Scientist: A lone tyrosine sits on a strand at this site, beside an aspartate and a stretch of helix. The target is a molybdopterin biosynthesis protein from Mycobacteriaceae, possibly just one domain of it, and the binder is a nanobody.

Target: MVADGNPVGEALHDAVNAGVDVIITSGGTGISPTDTTPEHTVAVLDYVIPGLADAIRRSGLPKVPTSVLSRGVCGVAGRTLIINLPGSPGGVRDGLGVLADVLDHALEQIAGGDHPR

Starting nanobody: QVQLQESGGGLVQAGGSLRLSCAASGTISIGERLGWYRQAPGKEREFVAAINYYGRANYADSVKGRFTISRDNAKNTVYLQMNSLKPEDTAVYYCAVLRPIEIDSYEVLYWGQGTQVTVSS

Co-folded model of the target and the binder:
């Protein structure tokens, strides 16, 4: 085990336990060996939403062809929606635009599509 | 890759307790969960509990409140504390390495060999 686990994963875990509705991360989603945010995010998630992550990475096309190299994930943990965004300001802006179109519906499904957990 | 060895099974009277252990050899990715399934005679293998690297657990409804899953990341070991055991809990219990895929769905990457738990009335 690395000396104290991963700060990203620990922060995500704590926020999920606190019952927040949405967590958005920025950065750590590329293909570099030090880009580990997706792995630590998956470790916290109950399940993934592959289509949302794909929409976010494709939102940079065609202007930013390298956006398809993002390994960002999206998913649900408990009542919390977690979204990985790229580290660049443009990638964040584009990703937030994608999220804005679906966020209210996603939160309704997580909180009330079924009975609360 | 990963080998899973369960221990702690046995015979116990109804109302009693048992603690199962499962030691993993090899590398388990931080995104993978450790968990327990069980198979009663004549029935299909069913989910019991799973726990992620950070200690967040989920349970089947039939065991919630009676069973507690925990893990020791330094020892690469997962535990299942089983209290208030009932004859219906009689089964072979299997340790598993899991990857979440979709809503309420896991891919089981590795299975243990199983340990028998028998609860007598």
């Amino acid at each position: 085990m690395v000396a104290d686990g991963n700060p990203v994963g620990e922060a995500l875990h704590d926020a999920v336990n606190a019952g927040v509705d949405v967590i958005i991360t920025s950065g750590g989603t590329g293909i570099s060996p030090t880009d580990t945010t997706p792995e630590h995010t998956v470790a916290v998630l109950d399940y993934v939403i592959p289509g949302l992550a794909d929409a976010i990475r494709r939102s940079g096309l065609p202007k930013v062809p390298t956006s398809v190299l993002s390994r960002g994930v999206c998913g649900v943990a408990g009542r919390t929606l977690i979204i990985n965004l790229p580290g660049s300001p443009g990638g964040v802006r584009d990703g937030l635009g994608v999220l804005a179109d679906v966020l209210d519906h996603a939160l309704e499904q997580i909180a009330g599509g079924d009975h609360p957990r | 890759q990963v080998q899973l060895q369960e221990s702690g099974g046995g015979l116990v009277q109804a109302g009693g307790s048992l603690r199962l252990s499962c030691a993993a050899s090899g590398t388990i990715s931080i995104g993978e969960r450790l968990g327990w399934y069980r198979q009663a005679p004549g029935k299909e293998r069913e989910f019991v509990a799973a726990i992620n690297y950070y200690g967040r657990a989920n349970y089947a409804d039939s065991v919630k409140g009676r069973f507690t899953i925990s893990r020791d990341n330094a020892k690469n070991t997962v535990y299942l504390q089983m209290n208030s055991l009932k004859p219906e809990d009689t089964a072979v219990y299997y340790c598993a390495v899991l990857r979440p895929i979709e809503i309420d769905s896991y891919e089981v990457l590795y299975w243990g060999q199983g340990t028998q738990v028998t609860v007598s009335s």

How do the two meet?

Colleague: Every structure and binding effect here is computed, not measured. Numbering is sequential along each chain and follows no antibody scheme. In the binder's CDR1, I30 rests on target H40 and A43, while R33 hydrogen bonds to the target's L45 backbone and pairs with its D46. In CDR2, N52 bonds to the target's A43 backbone, Y54 lies against its helices, and R56 reaches target V16, A77 and D46. In CDR3, I103 leans on that tyrosine, target Y47.

Scientist: In the first round, what does the binder replacement Y54L do to the strength of the complex?

Colleague: It is predicted to weaken it. The tyrosine covers target G9, E10, H13, A43 and V44, and with leucine no reliable pose emerges. A shorter, branched side chain probably cannot span that patch as a flat ring does.

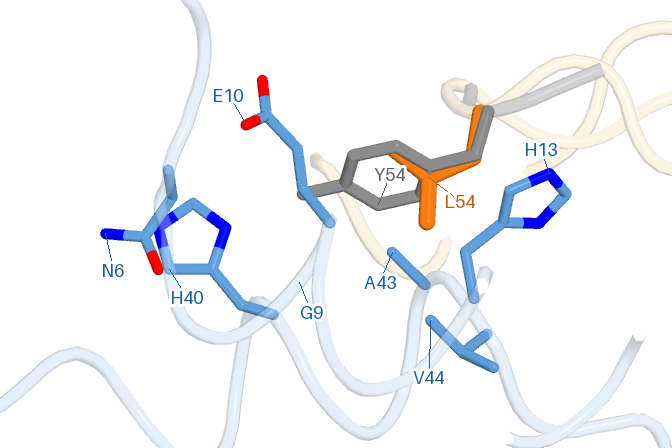
Y54L laid onto the earlier design's pose near target G9, E10, H13, A43 and V44, with the old side chain gray, the new one orange and target residues blue. Here and below, any dashes link polar atoms that lie close in one sampled model; the description keeps to bonds found in a majority of the models.

Scientist: How does P100E stack up against the current lead, still the starting design?

Colleague: Behind it in predicted binding. This CDR3 proline only grazes target V42, L45, D46 and Y47, and the glutamate variant has no dependable placement. An acid may be unwelcome among greasy side chains and next to an aspartate.

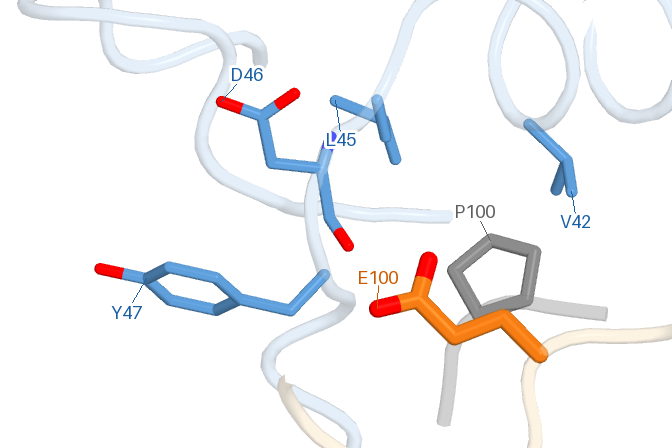
P100E beside target V42, L45, D46 and Y47.

Scientist: Suppose someone swaps in G31I and P100M. Is that an upgrade for binding?

Colleague: No, the prediction is more of a wash. Both original residues make only glancing contact. Now I31 sits against target E39 and V42, and M100 against target L45, D46 and Y47. There is room for larger side chains, but the added contact brings no net gain, so the pair is dropped.

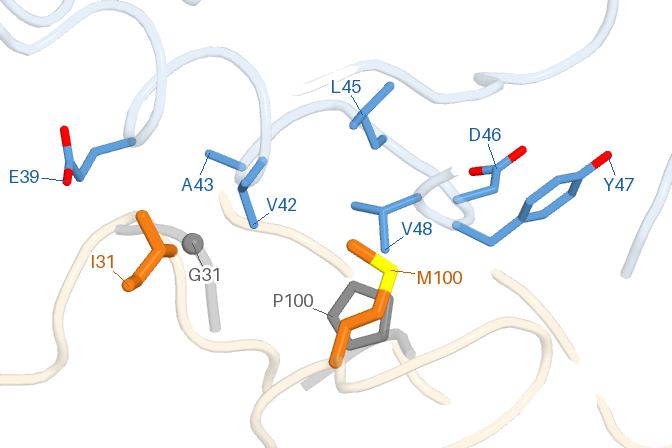
G31I and P100M near target E39, V42, L45, D46 and Y47.

Scientist: Any binding benefit from I103W?

Colleague: None, it's a predicted liability. Isoleucine rests on target Y47. Tryptophan could in principle stack on a tyrosine, but this variant finds no convincing pose, perhaps because the larger ring doesn't fit there.

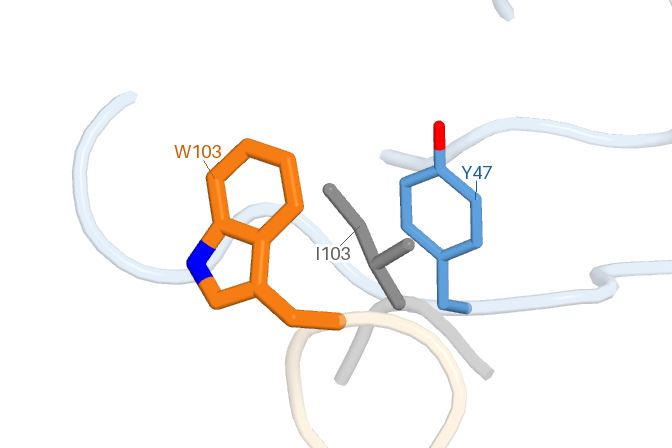
I103W next to target Y47.

Scientist: Does Y54L together with P100R improve binding to the target?

Colleague: No, binding is expected to worsen, and the pose is uncertain. The ring over the target's helices is gone, and arginine replaces the proline near target D46. Y54L already does harm alone, so all we learn about arginine is that it offers no rescue.

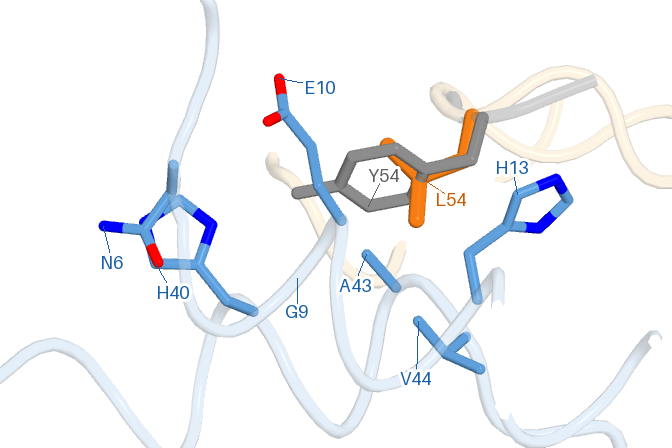
Y54L laid onto the earlier design's pose, with target G9, E10, H13, A43 and V44.

Scientist: What do G31M, Y54W and P100R together do to the strength of the complex?

Colleague: They weaken it in the prediction. Tryptophan keeps an aromatic ring at the position facing target H13 and V44, while long side chains replace two small residues that hardly meet the target. Crowding is plausible, but without a trustworthy pose I can't blame any one replacement.

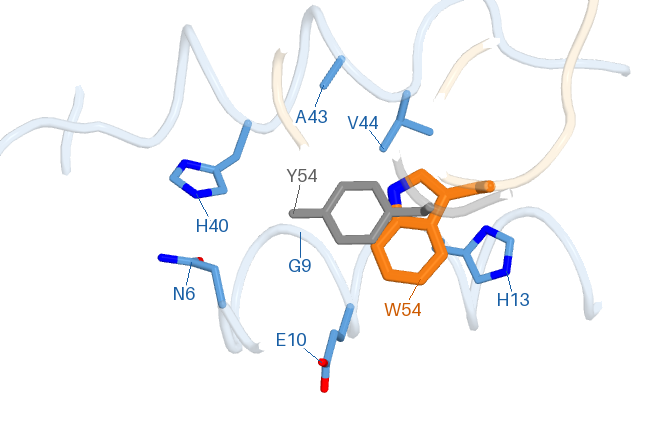
Y54W near target G9, E10, H13, A43 and V44.

Scientist: How does the variant with I30H, N52R and P100A stack up against the current lead?

Colleague: Its predicted binding falls behind, with no settled pose. It gives up the isoleucine on target H40 and A43, the asparagine bonded to that alanine's backbone, and the proline. Arginine may be too long for such a close approach, though the three effects can't be separated.

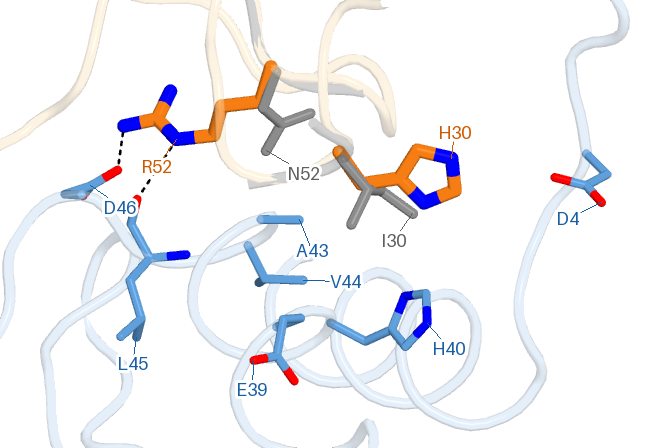
I30H and N52R around target H40, A43 and V44.

Scientist: Suppose someone swaps in G31W alone. An upgrade?

Colleague: No, computed binding stays about level. Tryptophan lies on target E39, V42 and A43, which glycine merely brushes, but binder N52 loses its hydrogen bond to the target's A43 backbone. The gain and loss may cancel, and glycine stays.

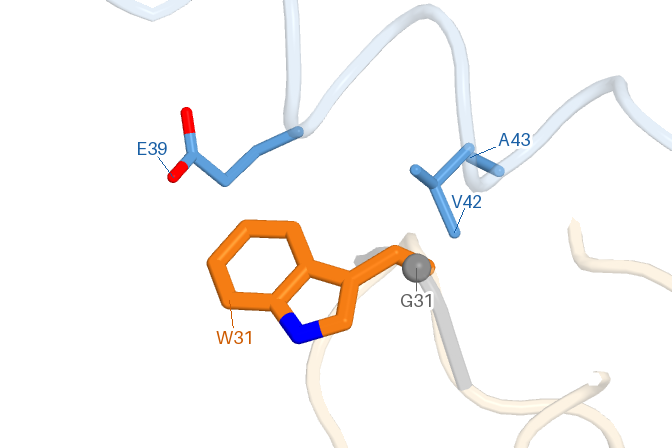
G31W against target E39, V42 and A43.

Scientist: Any binding benefit from P100I?

Colleague: Yes, a predicted benefit. Where proline makes only light contact, isoleucine settles against target V42, L45 and Y47. A branched hydrocarbon seems well matched to this nonpolar patch. Methionine, in its paired variant, gave no gain and missed V42, so shape may matter as well as greasiness. P100I becomes the current lead.

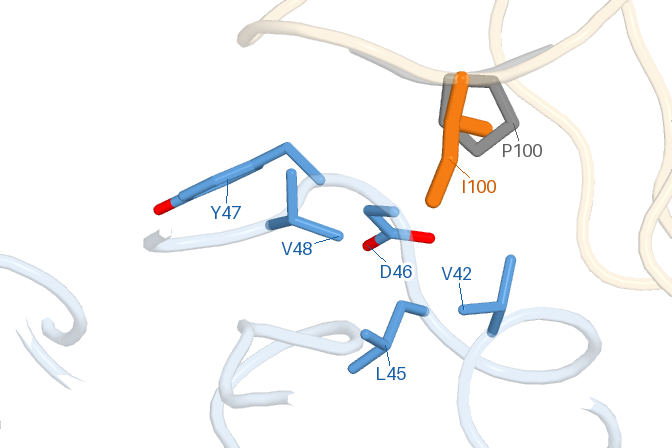
P100I among target V42, L45, D46 and Y47.

Scientist: Does I30V improve binding from there?

Colleague: No, it makes modelled binding worse. In the current lead, I30 rests on target A43, whereas valine touches target H40 instead. Losing the alanine contact may be the cost of a shorter side chain in this version of the loop.

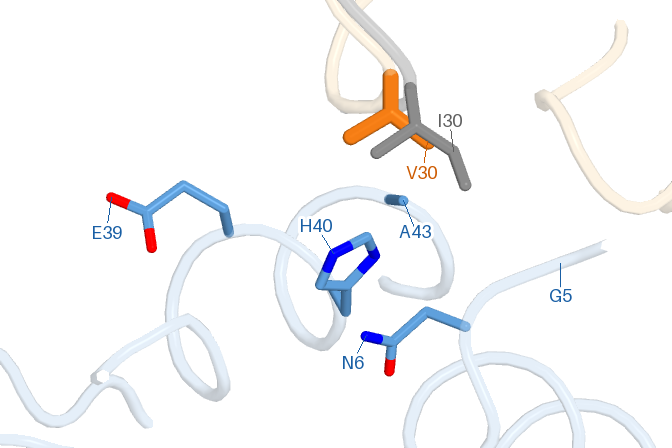
I30V near target E39, H40 and A43.

Scientist: What does N58K do to the strength of the complex?

Colleague: Nothing notable is predicted. Lysine adds a positive charge to CDR2, but neither it nor the asparagine keeps a lasting contact with the target. The current lead is unchanged.

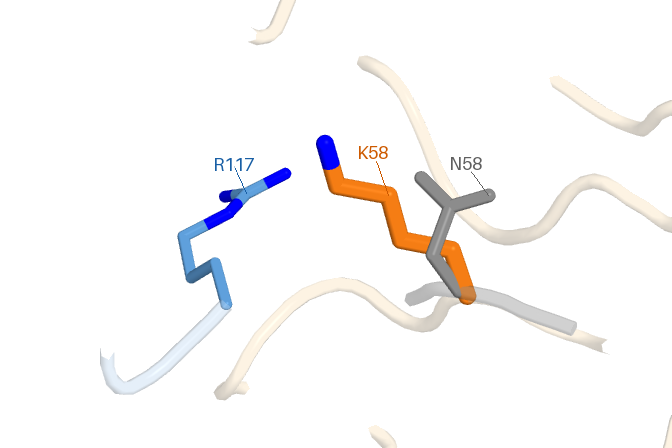
N58K shown with target R117.

Scientist: How does Y53G with Y54F stack up against the current lead?

Colleague: Far behind on predicted binding, and it can't be placed reliably. Binder Y53 skims target D4 and G5, while Y54 covers target G9, E10, H13 and V44. Glycine removes a ring and may loosen the loop, and phenylalanine removes a hydroxyl. Either or both could be responsible.

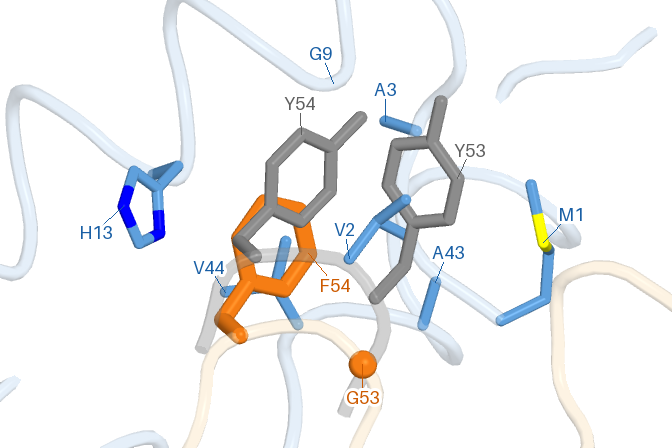
Y53G and Y54F with target M1, V2, A3, G9, H13 and V44.

Scientist: Suppose someone swaps in G31S. Is that an upgrade?

Colleague: No, it's computed to be a wash. Serine makes firmer contact with target V42 than glycine does. Binder I30 also reaches target V2, and binder R56 bonds to the target's V44 backbone. These additions don't translate into an advantage, so the replacement isn't kept this round.

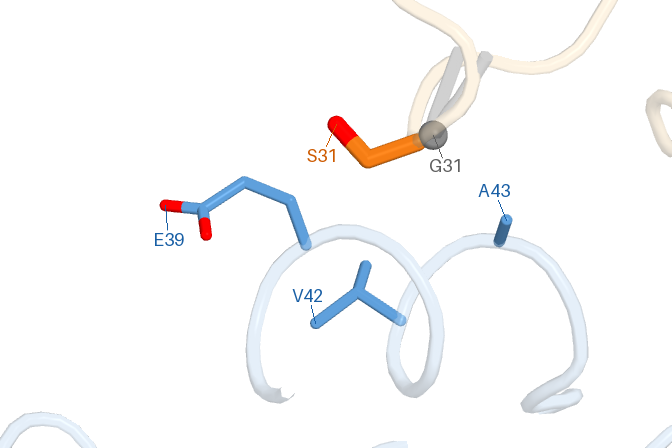
G31S beside target E39, V42 and A43.

Scientist: Any binding benefit from N52V?

Colleague: None, it's a large predicted liability, leaving no credible pose. In the current lead N52 only brushes target A43 and V44, so its contacts don't explain so big a drop. It does bond to the target's A43 backbone in the starting design, and valine's side chain cannot do that. The amide might also help shape CDR2.

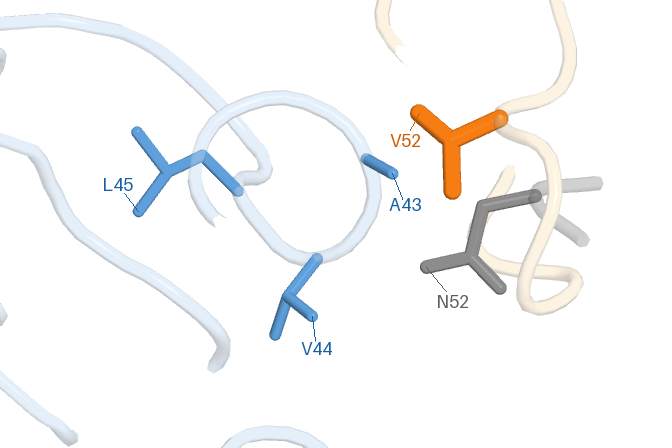
N52V near target A43, V44 and L45.

Scientist: Do I30V, G31S and I101L together improve binding?

Colleague: Yes, by a large predicted margin. Binder V30 shifts from target A43 to E39 and H40, and S31 lies against target E39 and V42. L101 forms a backbone-to-backbone hydrogen bond with target V48, which the isoleucine scarcely meets. Binder R33 gains a bond to the target's A43 backbone, and Y54 gains one to its N6 backbone along with packing on A43. Binder I103 leaves target Y47.

Scientist: How does that square with the single replacements?

Colleague: I30V hurt and G31S was neutral, so it's tempting to credit I101L. Leucine branches farther from the main chain and may let CDR3 align with the target's strand. But it never appears alone, and the three may cooperate. All three go into the current lead.

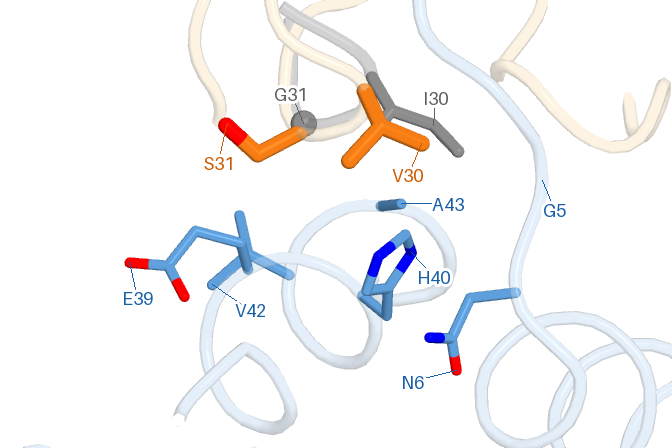
I30V and G31S near target E39, H40, V42 and A43.

Scientist: What do Y53W and N58K do to the strength of the complex?

Colleague: They are predicted to strengthen it. Tryptophan keeps the tyrosine's packing on target D4 and G5, though not its bond to the G5 backbone. K58 forms a salt bridge with target D46, where asparagine has no stable contact. Binder S29 gains a bond to the target's V2 backbone, V30 trades target H40 for D4 and A43, and Y54 comes off target A43. N58K did nothing in an earlier design, so its salt bridge seems to depend on the surrounding residues. The credit can't be divided, and both are carried forward.

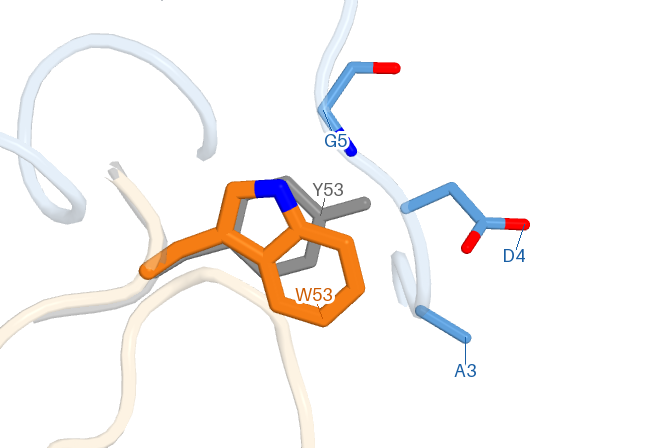
Y53W beside target A3, D4 and G5.

Scientist: How does S29Y with I100F stack up against the current lead?

Colleague: Far behind in predicted binding. Y29 spreads over target M1, V2 and A3 but gives up serine's backbone bond. F100 still touches target V42, D46 and Y47, yet loses L45. Binder K58 loses its salt bridge, T27 leaves target M1, and V30 moves from target A43 to H40, although Y54 regains A43. The bulkier rings may nudge the whole binder out of position, and either could be the cause.

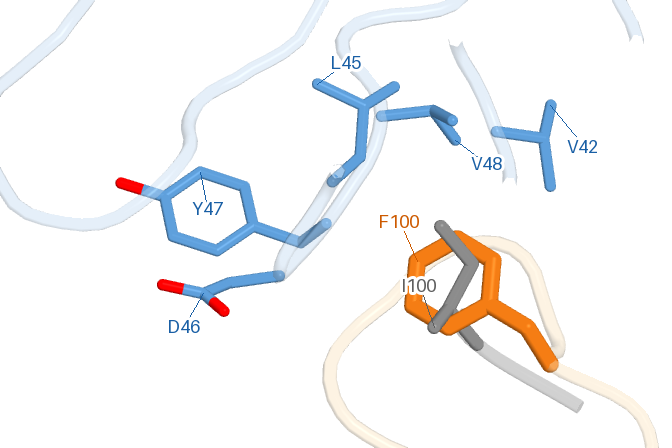
I100F among target V42, L45, D46 and Y47.

Scientist: Suppose someone swaps in D104N. Is that an upgrade?

Colleague: No, the prediction is roughly neutral. Binder D104 rests on target Y47, close to the like charge of target D46. Asparagine keeps the packing and removes that charge. The repulsion may be minor, perhaps softened by the binder's basic residues nearby, and aspartate stays.

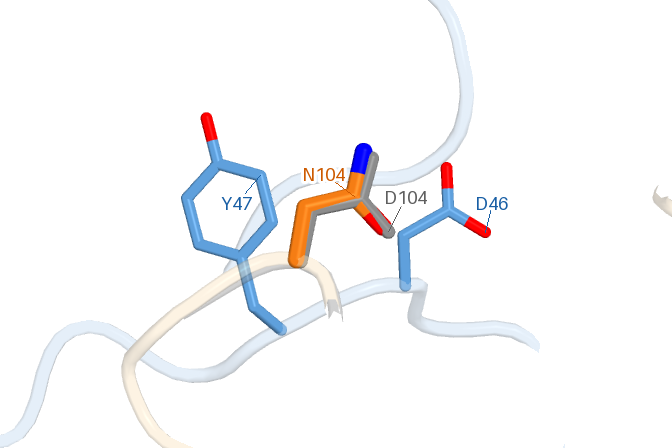
D104N near target D46 and Y47.

Scientist: Which design comes out best overall?

Colleague: The one carrying I30V, G31S, Y53W, N58K, P100I and I101L. Its predicted binding is far better than the start's, and its interface is modelled with confidence.

Final nanobody: QVQLQESGGGLVQAGGSLRLSCAASGTISVSERLGWYRQAPGKEREFVAAINWYGRAKYADSVKGRFTISRDNAKNTVYLQMNSLKPEDTAVYYCAVLRILEIDSYEVLYWGQGTQVTVSS

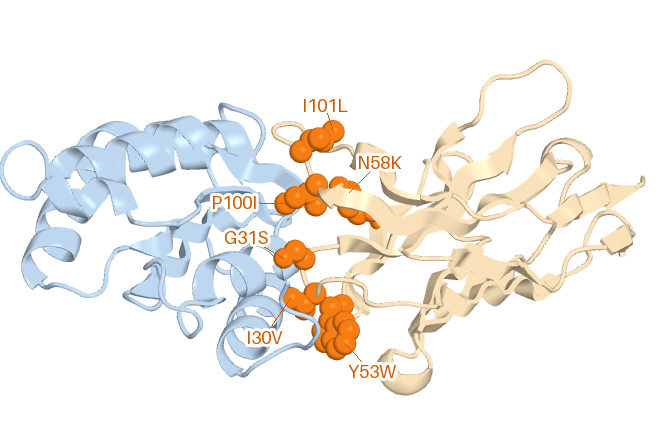
The whole final complex, with the target pale blue, the binder pale orange and side chains that differ from the start as orange spheres.

Scientist: So what does this target want from a binder?

Colleague: The predictions favor a branched nonpolar residue at binder position 100, against target V42, L45 and Y47, followed by a leucine at 101 whose backbone pairs with target V48. They favor tyrosine at 54 across the helical patch around target H13, and tryptophan at 53 on target D4 and G5, accompanied by lysine at 58. That lysine and R56 pair with target D46.

Exposed target backbone also carries much of the modelled interface. Binder R33 bonds to it at V42, A43 and L45, N52 at A43, S31 at E39, and S29 and V30 at V2. Small residues suit that CDR1 stretch, though valine at 30 is favored only in combination.

The predictions argue against leucine at 54, valine at 52, glutamate at 100 and tryptophan at 103, as well as the pairs Y53G with Y54F and S29Y with I100F. Extra bulk at 31 and removing the charge at 104 bring no predicted gain.